The chemical problem at this site is a mixed one. Helices of the target present a greasy surface built from small alanines, larger aliphatic side chains and several aromatic rings, while nearby loops add prolines and exposed backbone polar groups. Charged residues sit among them. A binder has to cover the greasy part with nonpolar side chains of suitable size, and still offer partners to the charges and to the polar groups it would otherwise bury.

The target was a CLASP N-terminal domain-containing protein from unclassified Rhodotorula, and the sequence shown may be only one domain of it. CLASP proteins are best known as regulators of microtubules. Every structure, contact and ranking described here was computed, not measured, so whether any of these designs really binds is unknown.

Target sequence: MAVGPTLAVTATGVALADRPLDAILFDMRSKSEEIRLRAAHELSNYVLASSRTLSAEAFNKAYSEIHARCFALVNSSDLQDKLAGITAIDKLVDVLGNDMSRAIRLAASVQRAFPCPDPLVMTMAAKVFGKSPLF

Starting binder, a 72-residue minibinder: MEIEELRNKLASQWSKRFKPKEKFADALESGDIELAKKLYEEIKKNKSGKTSEFKKNLKKYIELIREKKKKQ

Predicted structure:
Amino acid sequence: MAVGPTLAVTATGVALADRPLDAILFDMRSKSEEIRLRAAHELSNYVLASSRTLSAEAFNKAYSEIHARCFALVNSSDLQDKLAGITAIDKLVDVLGNDMSRAIRLAASVQRAFPCPDPLVMTMAAKVFGKSPLF
Amino acid sequence: MEIEELRNKLASQWSKRFKPKEKFADALESGDIELAKKLYEEIKKNKSGKTSEFKKNLKKYIELIREKKKKQ
Repeated sequence: MAVGPTLAVTATGVALADRPLDAILFDMRSKSEEIRLRAAHELSNYVLASSRTLSAEAFNKAYSEIHARCFALVNSSDLQDKLAGITAIDKLVDVLGNDMSRAIRLAASVQRAFPCPDPLVMTMAAKVFGKSPLF
Repeated sequence: MEIEELRNKLASQWSKRFKPKEKFADALESGDIELAKKLYEEIKKNKSGKTSEFKKNLKKYIELIREKKKKQ
């Protein structure tokens, strides 16, 4: 079963999220900061669109899958994957800030990257820690 | 303080600070409102200057690994 919205016909209407989750997460791993940040923004829009179109139950399952994929990136031995995962989590915390338990879980999942000898990864981890609830 | 020593200190500080927050999230997800309230108040009371020290150490760690990377 597909998780994200499907591509729409572009004649008069435009789908809110045009790209599938796999394509967005692939770009999150780019060596280009601009591509990574654009993809991170697309991910937050993807989650918002899903929350608006799915039932609460369906969204909860879709969100759990998205979080698990981001967590897998944080756990990776590859620094680009870690950066992708932490950047994605940073955007998810912004999108889900009113859901305190989800925001706490997102920030907790960054713990697997912490501490890391790469300063960019640790700068992003510090950003997520600083915006998490009750930090 | 050397980079590795600071790394170990940060790992310890993080663990001690984050475990109560995860227990609070557990309580919220299970619907245990009374436990959640208790944990929330305990986390609030223990928030004082410890956060400042953790942030200071983290900033120092990031600066030290940046400097080491530039030398390489």

Two binder helices covered the site. On helix 1, W14 lay against the target's Q111, F114, F129 and F135, F18 against I104, A107 and A108, and F24 against M100, I104 and L134. D26 and E29 both formed salt bridges with the target's R105. On helix 2, F54 met F114 and F135, Y61 packed on P115 and C116 and hydrogen-bonded to the backbone of C116, I65 covered P117, P119 and M122, and K69 paired with D118. This design was the first incumbent.

The first variant carried one change, R to I at position 17 on helix 1. It ranked higher than the starting design and became the incumbent. R17 had made only marginal contact with the target's L134 and F135, whereas I17 packed on F129 and F135. A likely reason is that a greasy side chain suits these aromatic rings better than a charged one. K21 also gained a hydrogen bond to the backbone of P133.

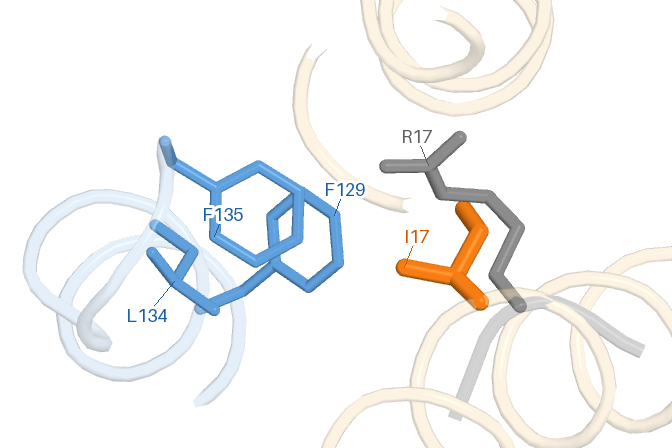
R17I, with the old side chain in gray, the new one in orange and the target's F129, L134 and F135 in blue. Only one of the repeated predictions is pictured each time, with dashes for its possible hydrogen bonds; a bond that most other predictions lack is treated as absent in the text.

The next variant combined E to N at position 29 with R to M at position 66. It ranked far lower, and the incumbent stayed. E29 on helix 1 had packed on the target's S101 and paired with R105; R66 on helix 2 had rested on P119. The model could not place the variant reliably, so its new contacts cannot be read. Asparagine has no charge to offer R105, which may have contributed, but the two changes were not separated.

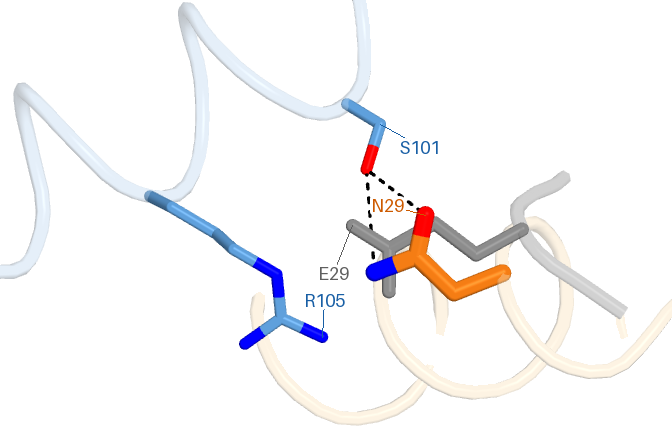
Close-up of E29N with the target's S101 and R105.

Another variant paired F to M at position 18 with G to K at position 49. Its predicted binding was stronger, and it became the incumbent. F18 had packed on the target's A107, A108, F129 and S132; M18 kept only the two alanines. Position 49, on helix 2, had no steady target contact before or after, though nearby K47 gained packing on L134. The contacts do not explain the gain, and the two changes were not tested apart.

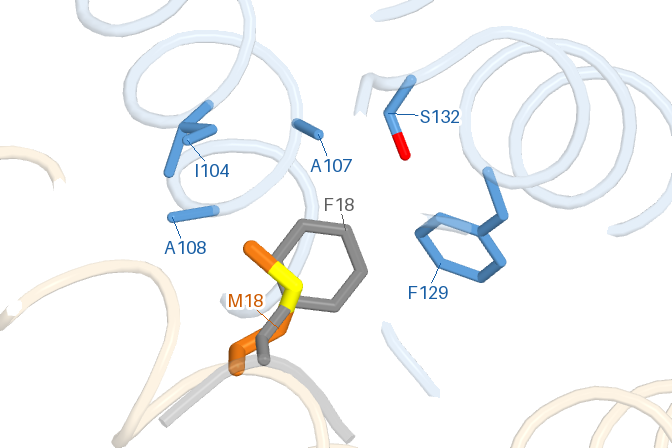
The F18M change beside the target's I104, A107, A108, F129 and S132.

Three changes came next: M to V at position 18, F to W at position 54 and K to L at position 69. The variant scored below the incumbent and was set aside. V18 left the alanines for the target's F129. W54 kept the F114, F129 and F135 contacts of F54 and added A126. L69 still packed on P119 but lost the salt bridge to D118, and I65 lost its contacts with D118 and M122. The missing charge pair is a plausible part of the cost, though no single change can be blamed.

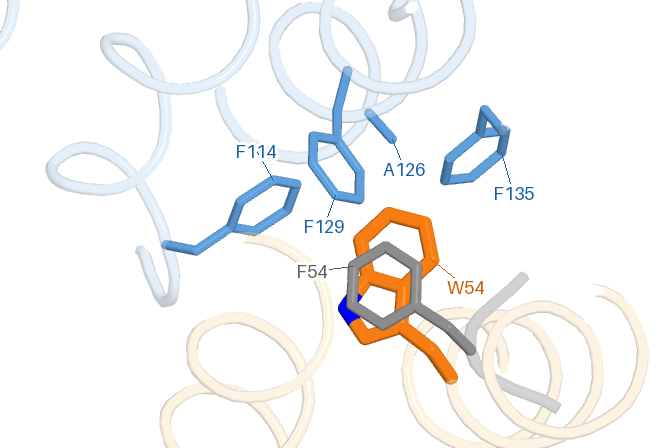
F54W and the target's F114, A126, F129 and F135.

The following variant changed Y to E at position 61, I to L at position 65 and R to E at position 66, all on helix 2. Its predicted affinity fell far below the incumbent's, so it was not carried forward. Y61 had packed on the target's P115 and M122 and hydrogen-bonded to the backbone of C116; E61 was left with a marginal touch on M122. L65 kept P117 and P119 but lost D118 and M122, and E66 kept P119 but lost a hydrogen bond to T123. A charged glutamate is probably a poor substitute for an aromatic ring beside proline and methionine, but the three changes arrived together.

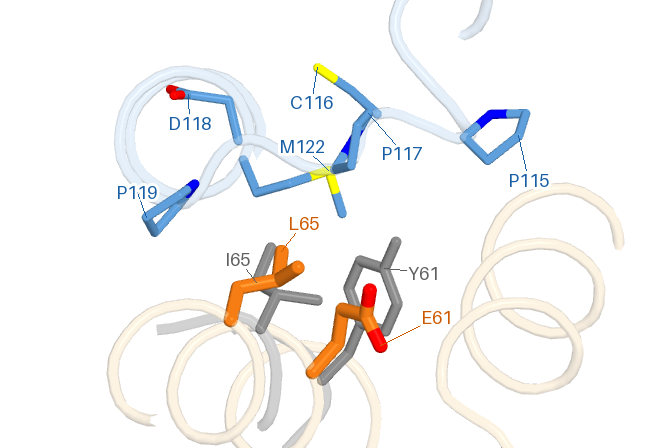
Close-up of I65L and Y61E with the target's P115, C116, P117, D118, P119 and M122.

Then came A to V at position 11, W to M at position 14 and E to D at position 22, all on helix 1. The variant ranked level with the incumbent, which was kept. V11 gained packing on the target's P115. M14 held Q111, F114 and F129 but gave up F135. D22 exchanged E22's packing on A108 for a salt bridge with R105. On helix 2, K55 lost F135 and I65 lost D118 and M122. Gains and losses may simply have offset each other.

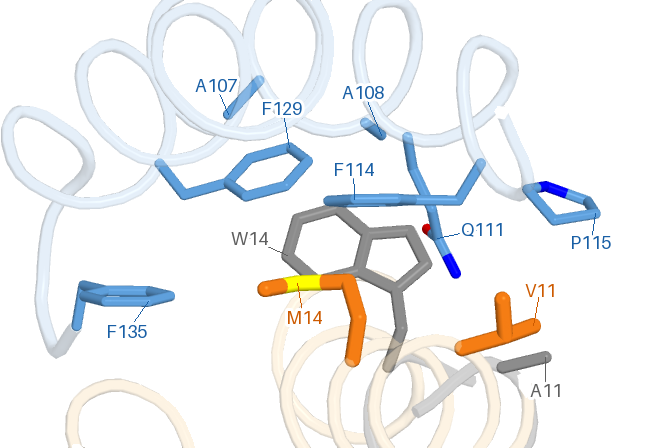
W14M and A11V near the target's A107, A108, Q111, F114, P115, F129 and F135.

A further variant held L to I at position 58, Y to L at position 61 and I to V at position 65. Predicted binding was far weaker, and the incumbent remained. I58 kept the target's A126 but swapped F129 for F114. L61 kept M122 but lost both P115 and the hydrogen bond to the backbone of C116. V65 held only P119, where I65 had also covered P117, D118 and M122. Leucine is greasy enough but has no hydroxyl to make Y61's hydrogen bond, which may account for part of the drop.

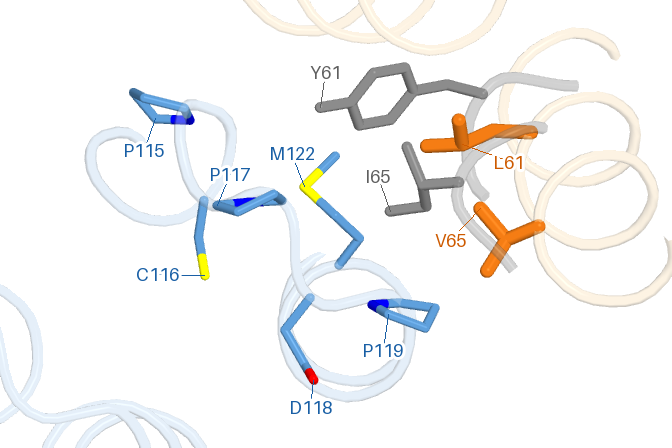
The changes I65V and Y61L, drawn with the target's P115, C116, P117, D118, P119 and M122.

Two helix 1 changes followed, R to G at position 7 and E to L at position 22. The variant scored above the incumbent and replaced it. R7 had packed on the target's P115, and G7 scarcely reached it. L22 kept E22's contact with A108 and added R105, while M18 gained I104 and I17 lost F135. The greasier leucine probably suits A108 better, although R7G came with it and the credit cannot be divided.

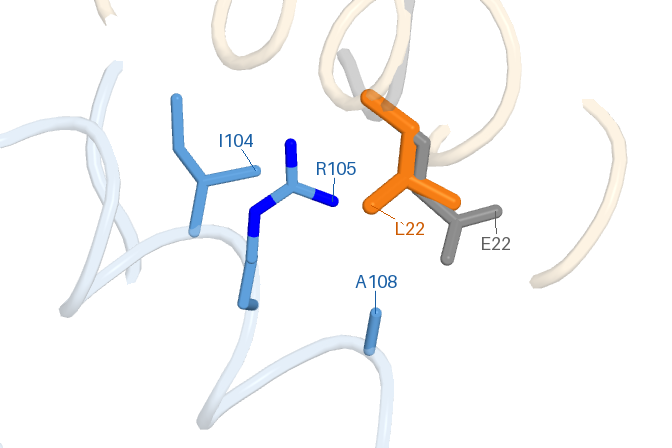
E22L with the target's I104, R105 and A108.

The next variant made a single change, I to V at position 62 on helix 2. It ranked lower, and the incumbent stood. I62 had packed on the target's M122; V62 came only marginally near P119, M122 and T123. I65 also lost M122, and R66 lost its hydrogen bond to T123. With nothing else altered, the drop belonged to this change in this context, probably because valine is smaller and fills less space.

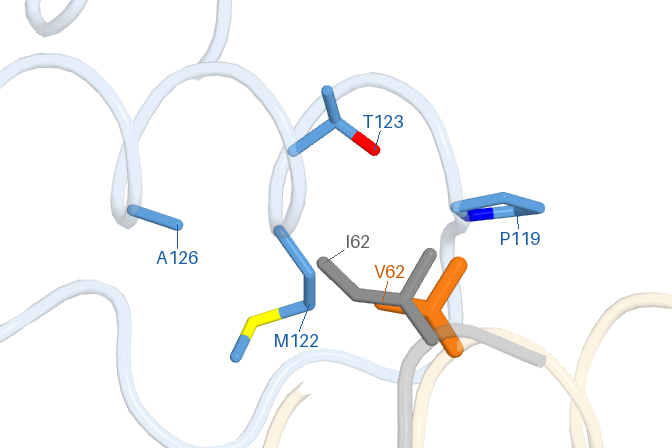
Close-up of I62V and the target's P119, M122, T123 and A126.

Another variant joined L to P at position 10 with I to K at position 65. It scored far below the incumbent and went no further. L10 on helix 1 had packed on the target's F114, and I65 on P117, D118, P119 and M122. No reliable placement of the complex emerged, so the new contacts are unknown. Proline commonly disrupts a helix when placed inside one, which may be why, but the lysine could equally have contributed.

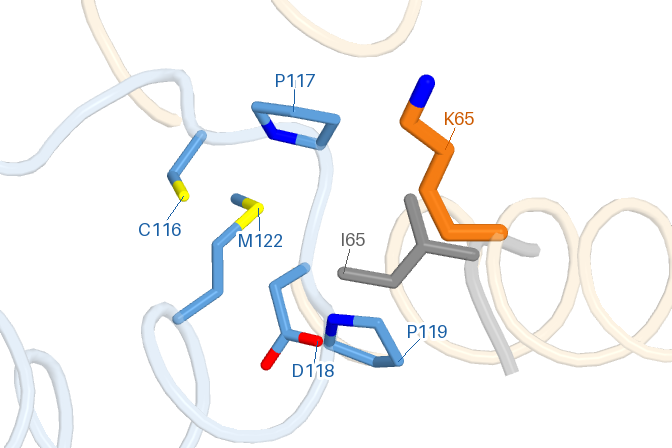
I65K shown with the target's C116, P117, D118, P119 and M122.

Next were A to V at position 25, L to T at position 58 and Y to A at position 61. Predicted affinity fell by a wide margin, and the incumbent was retained. V25 on helix 1 kept the target's S101 and I104 and added R105. T58 had only a slight contact with A126, where L58 had packed. A61 kept M122 but lost both the packing on C116 and the hydrogen bond to its backbone. Alanine has neither ring nor hydroxyl to replace those contacts, a likely share of the loss, though not one isolated here.

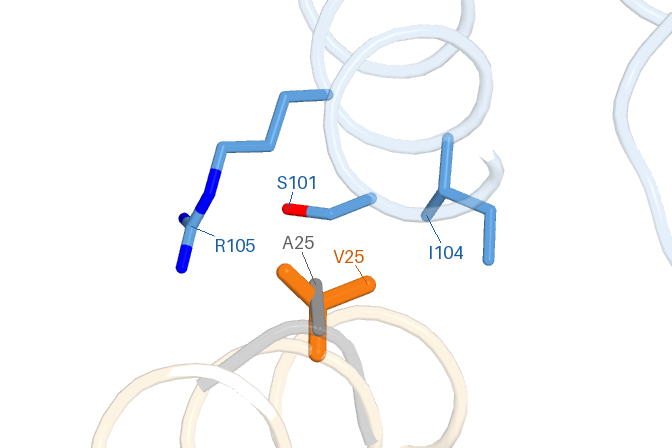
A25V beside the target's S101, I104 and R105.

A single change came after that, K to Q at position 21 on helix 1. The variant scored about the same as the incumbent, which was kept. K21 had hydrogen-bonded to the backbones of the target's P133 and L134 and packed on L134. Q21 kept the L134 contacts and lost the bond to P133. Glutamine is also polar and can hydrogen-bond, so the positive charge was probably not essential.

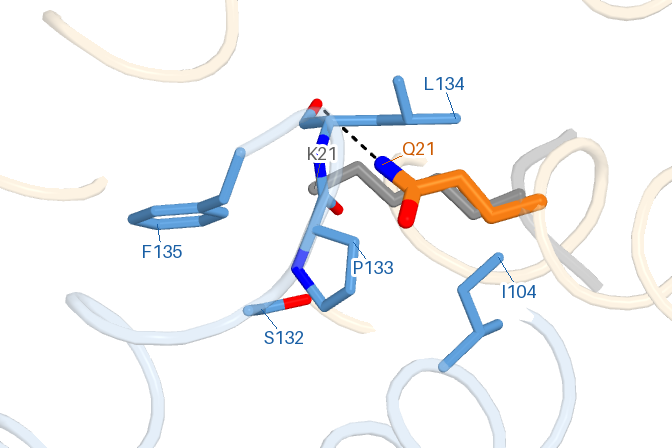
The K21Q change with the target's I104, S132, P133, L134 and F135.

The next trio was L to F at position 22, K to Y at position 55 and R to N at position 66. It ranked lower, leaving the incumbent in place. F22 kept the target's A108 but exchanged R105 for I104. Y55 kept F135 and gained both packing on A126 and a hydrogen bond to its backbone. N66 made only slight contact with P119 and lost the bond to T123. Asparagine's shorter side chain may explain the losses at position 66, but the overall drop cannot be assigned to one change.

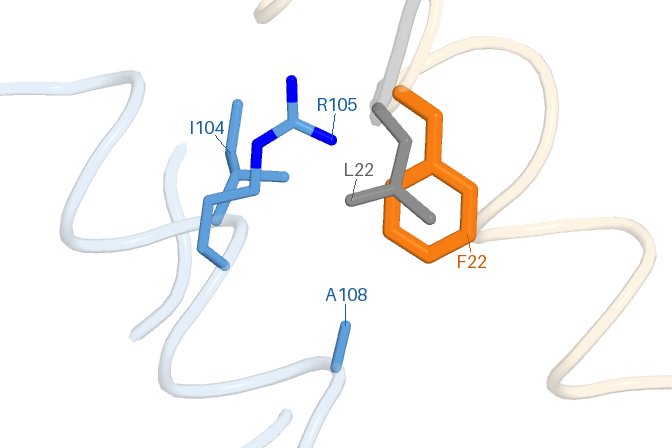
L22F and the target's I104, R105 and A108.

Then W to H at position 14, K to Q at position 21 and I to V at position 62 were combined. Predicted binding was stronger, and this variant became the incumbent. H14 kept the target's Q111, F114 and F129, gave up V110, and gained A108 and a hydrogen bond to the backbone of A107. Q21 bonded to S132 and to the backbone of L134. V62 again made only marginal contacts. Since K21Q alone had been neutral and I62V alone unfavorable, H14 may have supplied the gain by both packing and hydrogen-bonding, but a joint effect is not excluded.

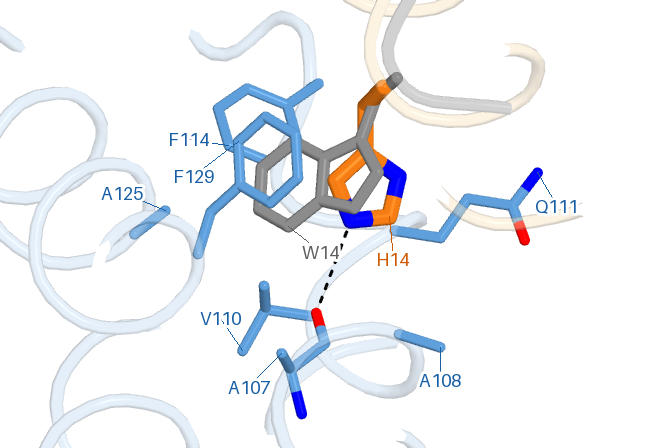
Close-up of W14H with the target's A107, A108, V110, Q111, F114, A125 and F129.

The next variant took H to A at position 14, E to D at position 29 and L to V at position 58. It ranked higher and became the incumbent. A14 kept the target's Q111, F114 and F129 but lost A108 and the hydrogen bond to A107. D29 kept its hydrogen bond to S101 and its salt bridge with R105, as expected of a residue with the same charge. V58 still packed on A126, and V62 now packed on P119 and M122. The contacts do not show which change brought the gain.

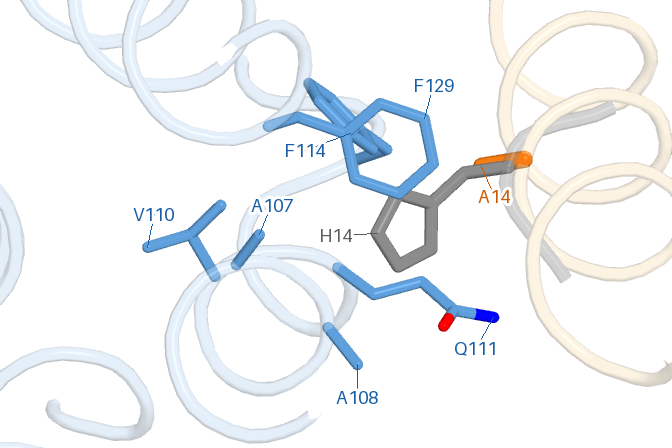
H14A near the target's A107, A108, V110, Q111, F114 and F129.

Three more changes were S to D at position 15, E to D at position 41 and K to Q at position 69. The variant ranked about equal to the incumbent, which stayed. D15 gained a hydrogen bond to the target's Q111, which S15 had only grazed. Position 41 had no steady contact either way. Q69 kept the packing on P119; K69 had no salt bridge in this incumbent, so there was probably little charge pairing to lose.

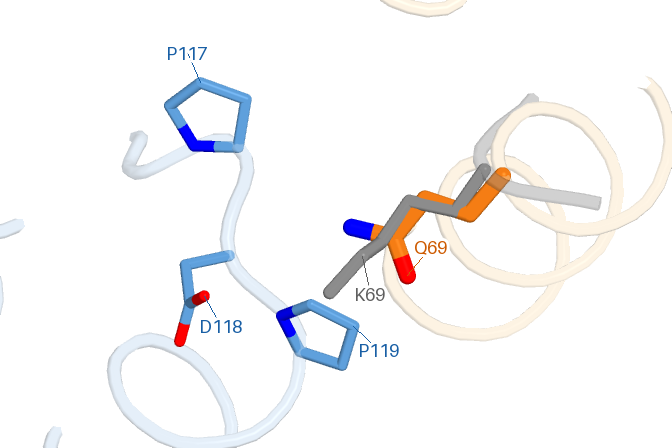
K69Q and the target's P117, D118 and P119.

Another variant held S to E at position 15, T to S at position 51 and I to L at position 65. Its score matched the incumbent's, and nothing was carried forward. E15 made only slight contact with the target's Q111, and S51 kept T51's packing on F135. L65 kept P117 and P119 and added D118. Leucine and isoleucine are equally greasy and alike in size, which probably explains the tolerance at position 65.

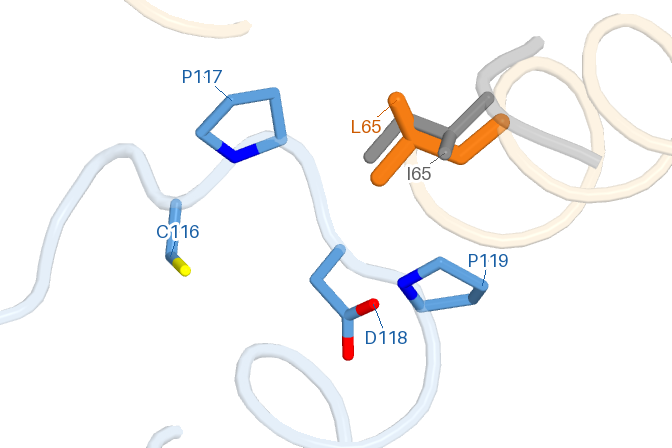
The I65L change with the target's C116, P117, D118 and P119.

The variant after it changed A to Y at position 14, T to L at position 51 and F to M at position 54. Predicted binding was far weaker, and the incumbent held. Y14 kept all of A14's contacts and added the target's A108, V110 and a hydrogen bond to the backbone of A107. L51 still packed on F135, but M54 lost that residue while keeping F114 and F129. Q21 lost its bond to L134, and V62 lost M122. Methionine lacks the aromatic ring that F54 offered the target's phenylalanines, a possible factor; the bulk of Y14 was not ruled out.

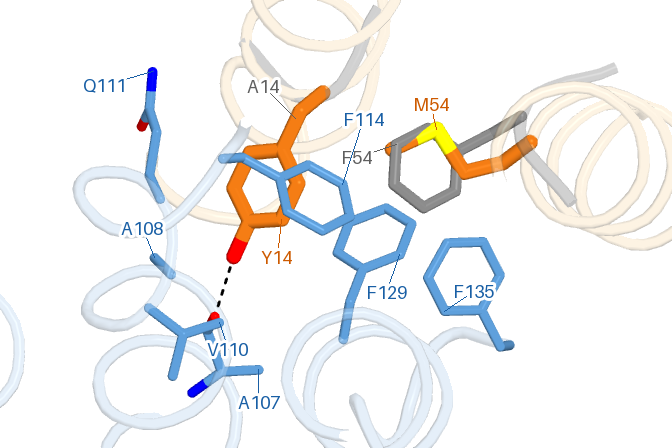
A14Y and F54M with the target's A107, A108, V110, Q111, F114, F129 and F135.

That left the variant with A14, D29 and V58 as the best design overall. It ranked far above the starting design, and its modelled interface was confident.

Best design: MEIEELGNKLASQASKIMKPQLKFADALDSGDIELAKKLYEEIKKNKSKKTSEFKKNVKKYVELIREKKKKQ

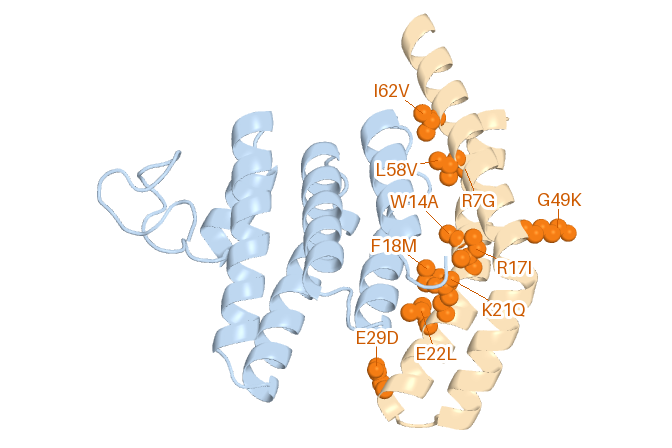
The whole final complex, with the target in pale blue, the binder in pale orange and the side chains that differ from the start as orange spheres.

What does this target want from a binder? On helix 2, the predictions favored tyrosine at position 61, against the target's P115, C116 and M122. Glutamate, leucine and alanine there all appeared in variants that fell far, and all lost the hydrogen bond to C116, though always alongside other changes. Position 65 favored a greasy side chain over the target's P117 and P119: leucine was tolerated, while valine and lysine appeared only in losing combinations. Phenylalanine at position 54 met F114, F129 and F135, and neither tryptophan nor methionine came with a gain. Position 58 called for a modest nonpolar residue against A126, with valine present in the best design.

On helix 1, isoleucine at position 17 was the clearest single gain, set against the target's F129 and F135. Methionine at 18 and leucine at 22 served the surface around A108, though neither was tested alone. Position 14 accepted a small alanine, and added bulk there brought more contacts without a better ranking. Position 29 favored an acid facing R105, as D26 also does. Position 21 needed a polar side chain able to hydrogen-bond near L134, with or without a charge.

The predictions advise against placing charge where tyrosine 61 or isoleucine 65 sits, against proline within helix 1, and against giving up the acid at 29, with the caution that each of these was seen only in combination. Position 62 teaches a further caution: valine lowered the ranking alone, yet it belongs to the best design, so a change is best judged in the context that surrounds it.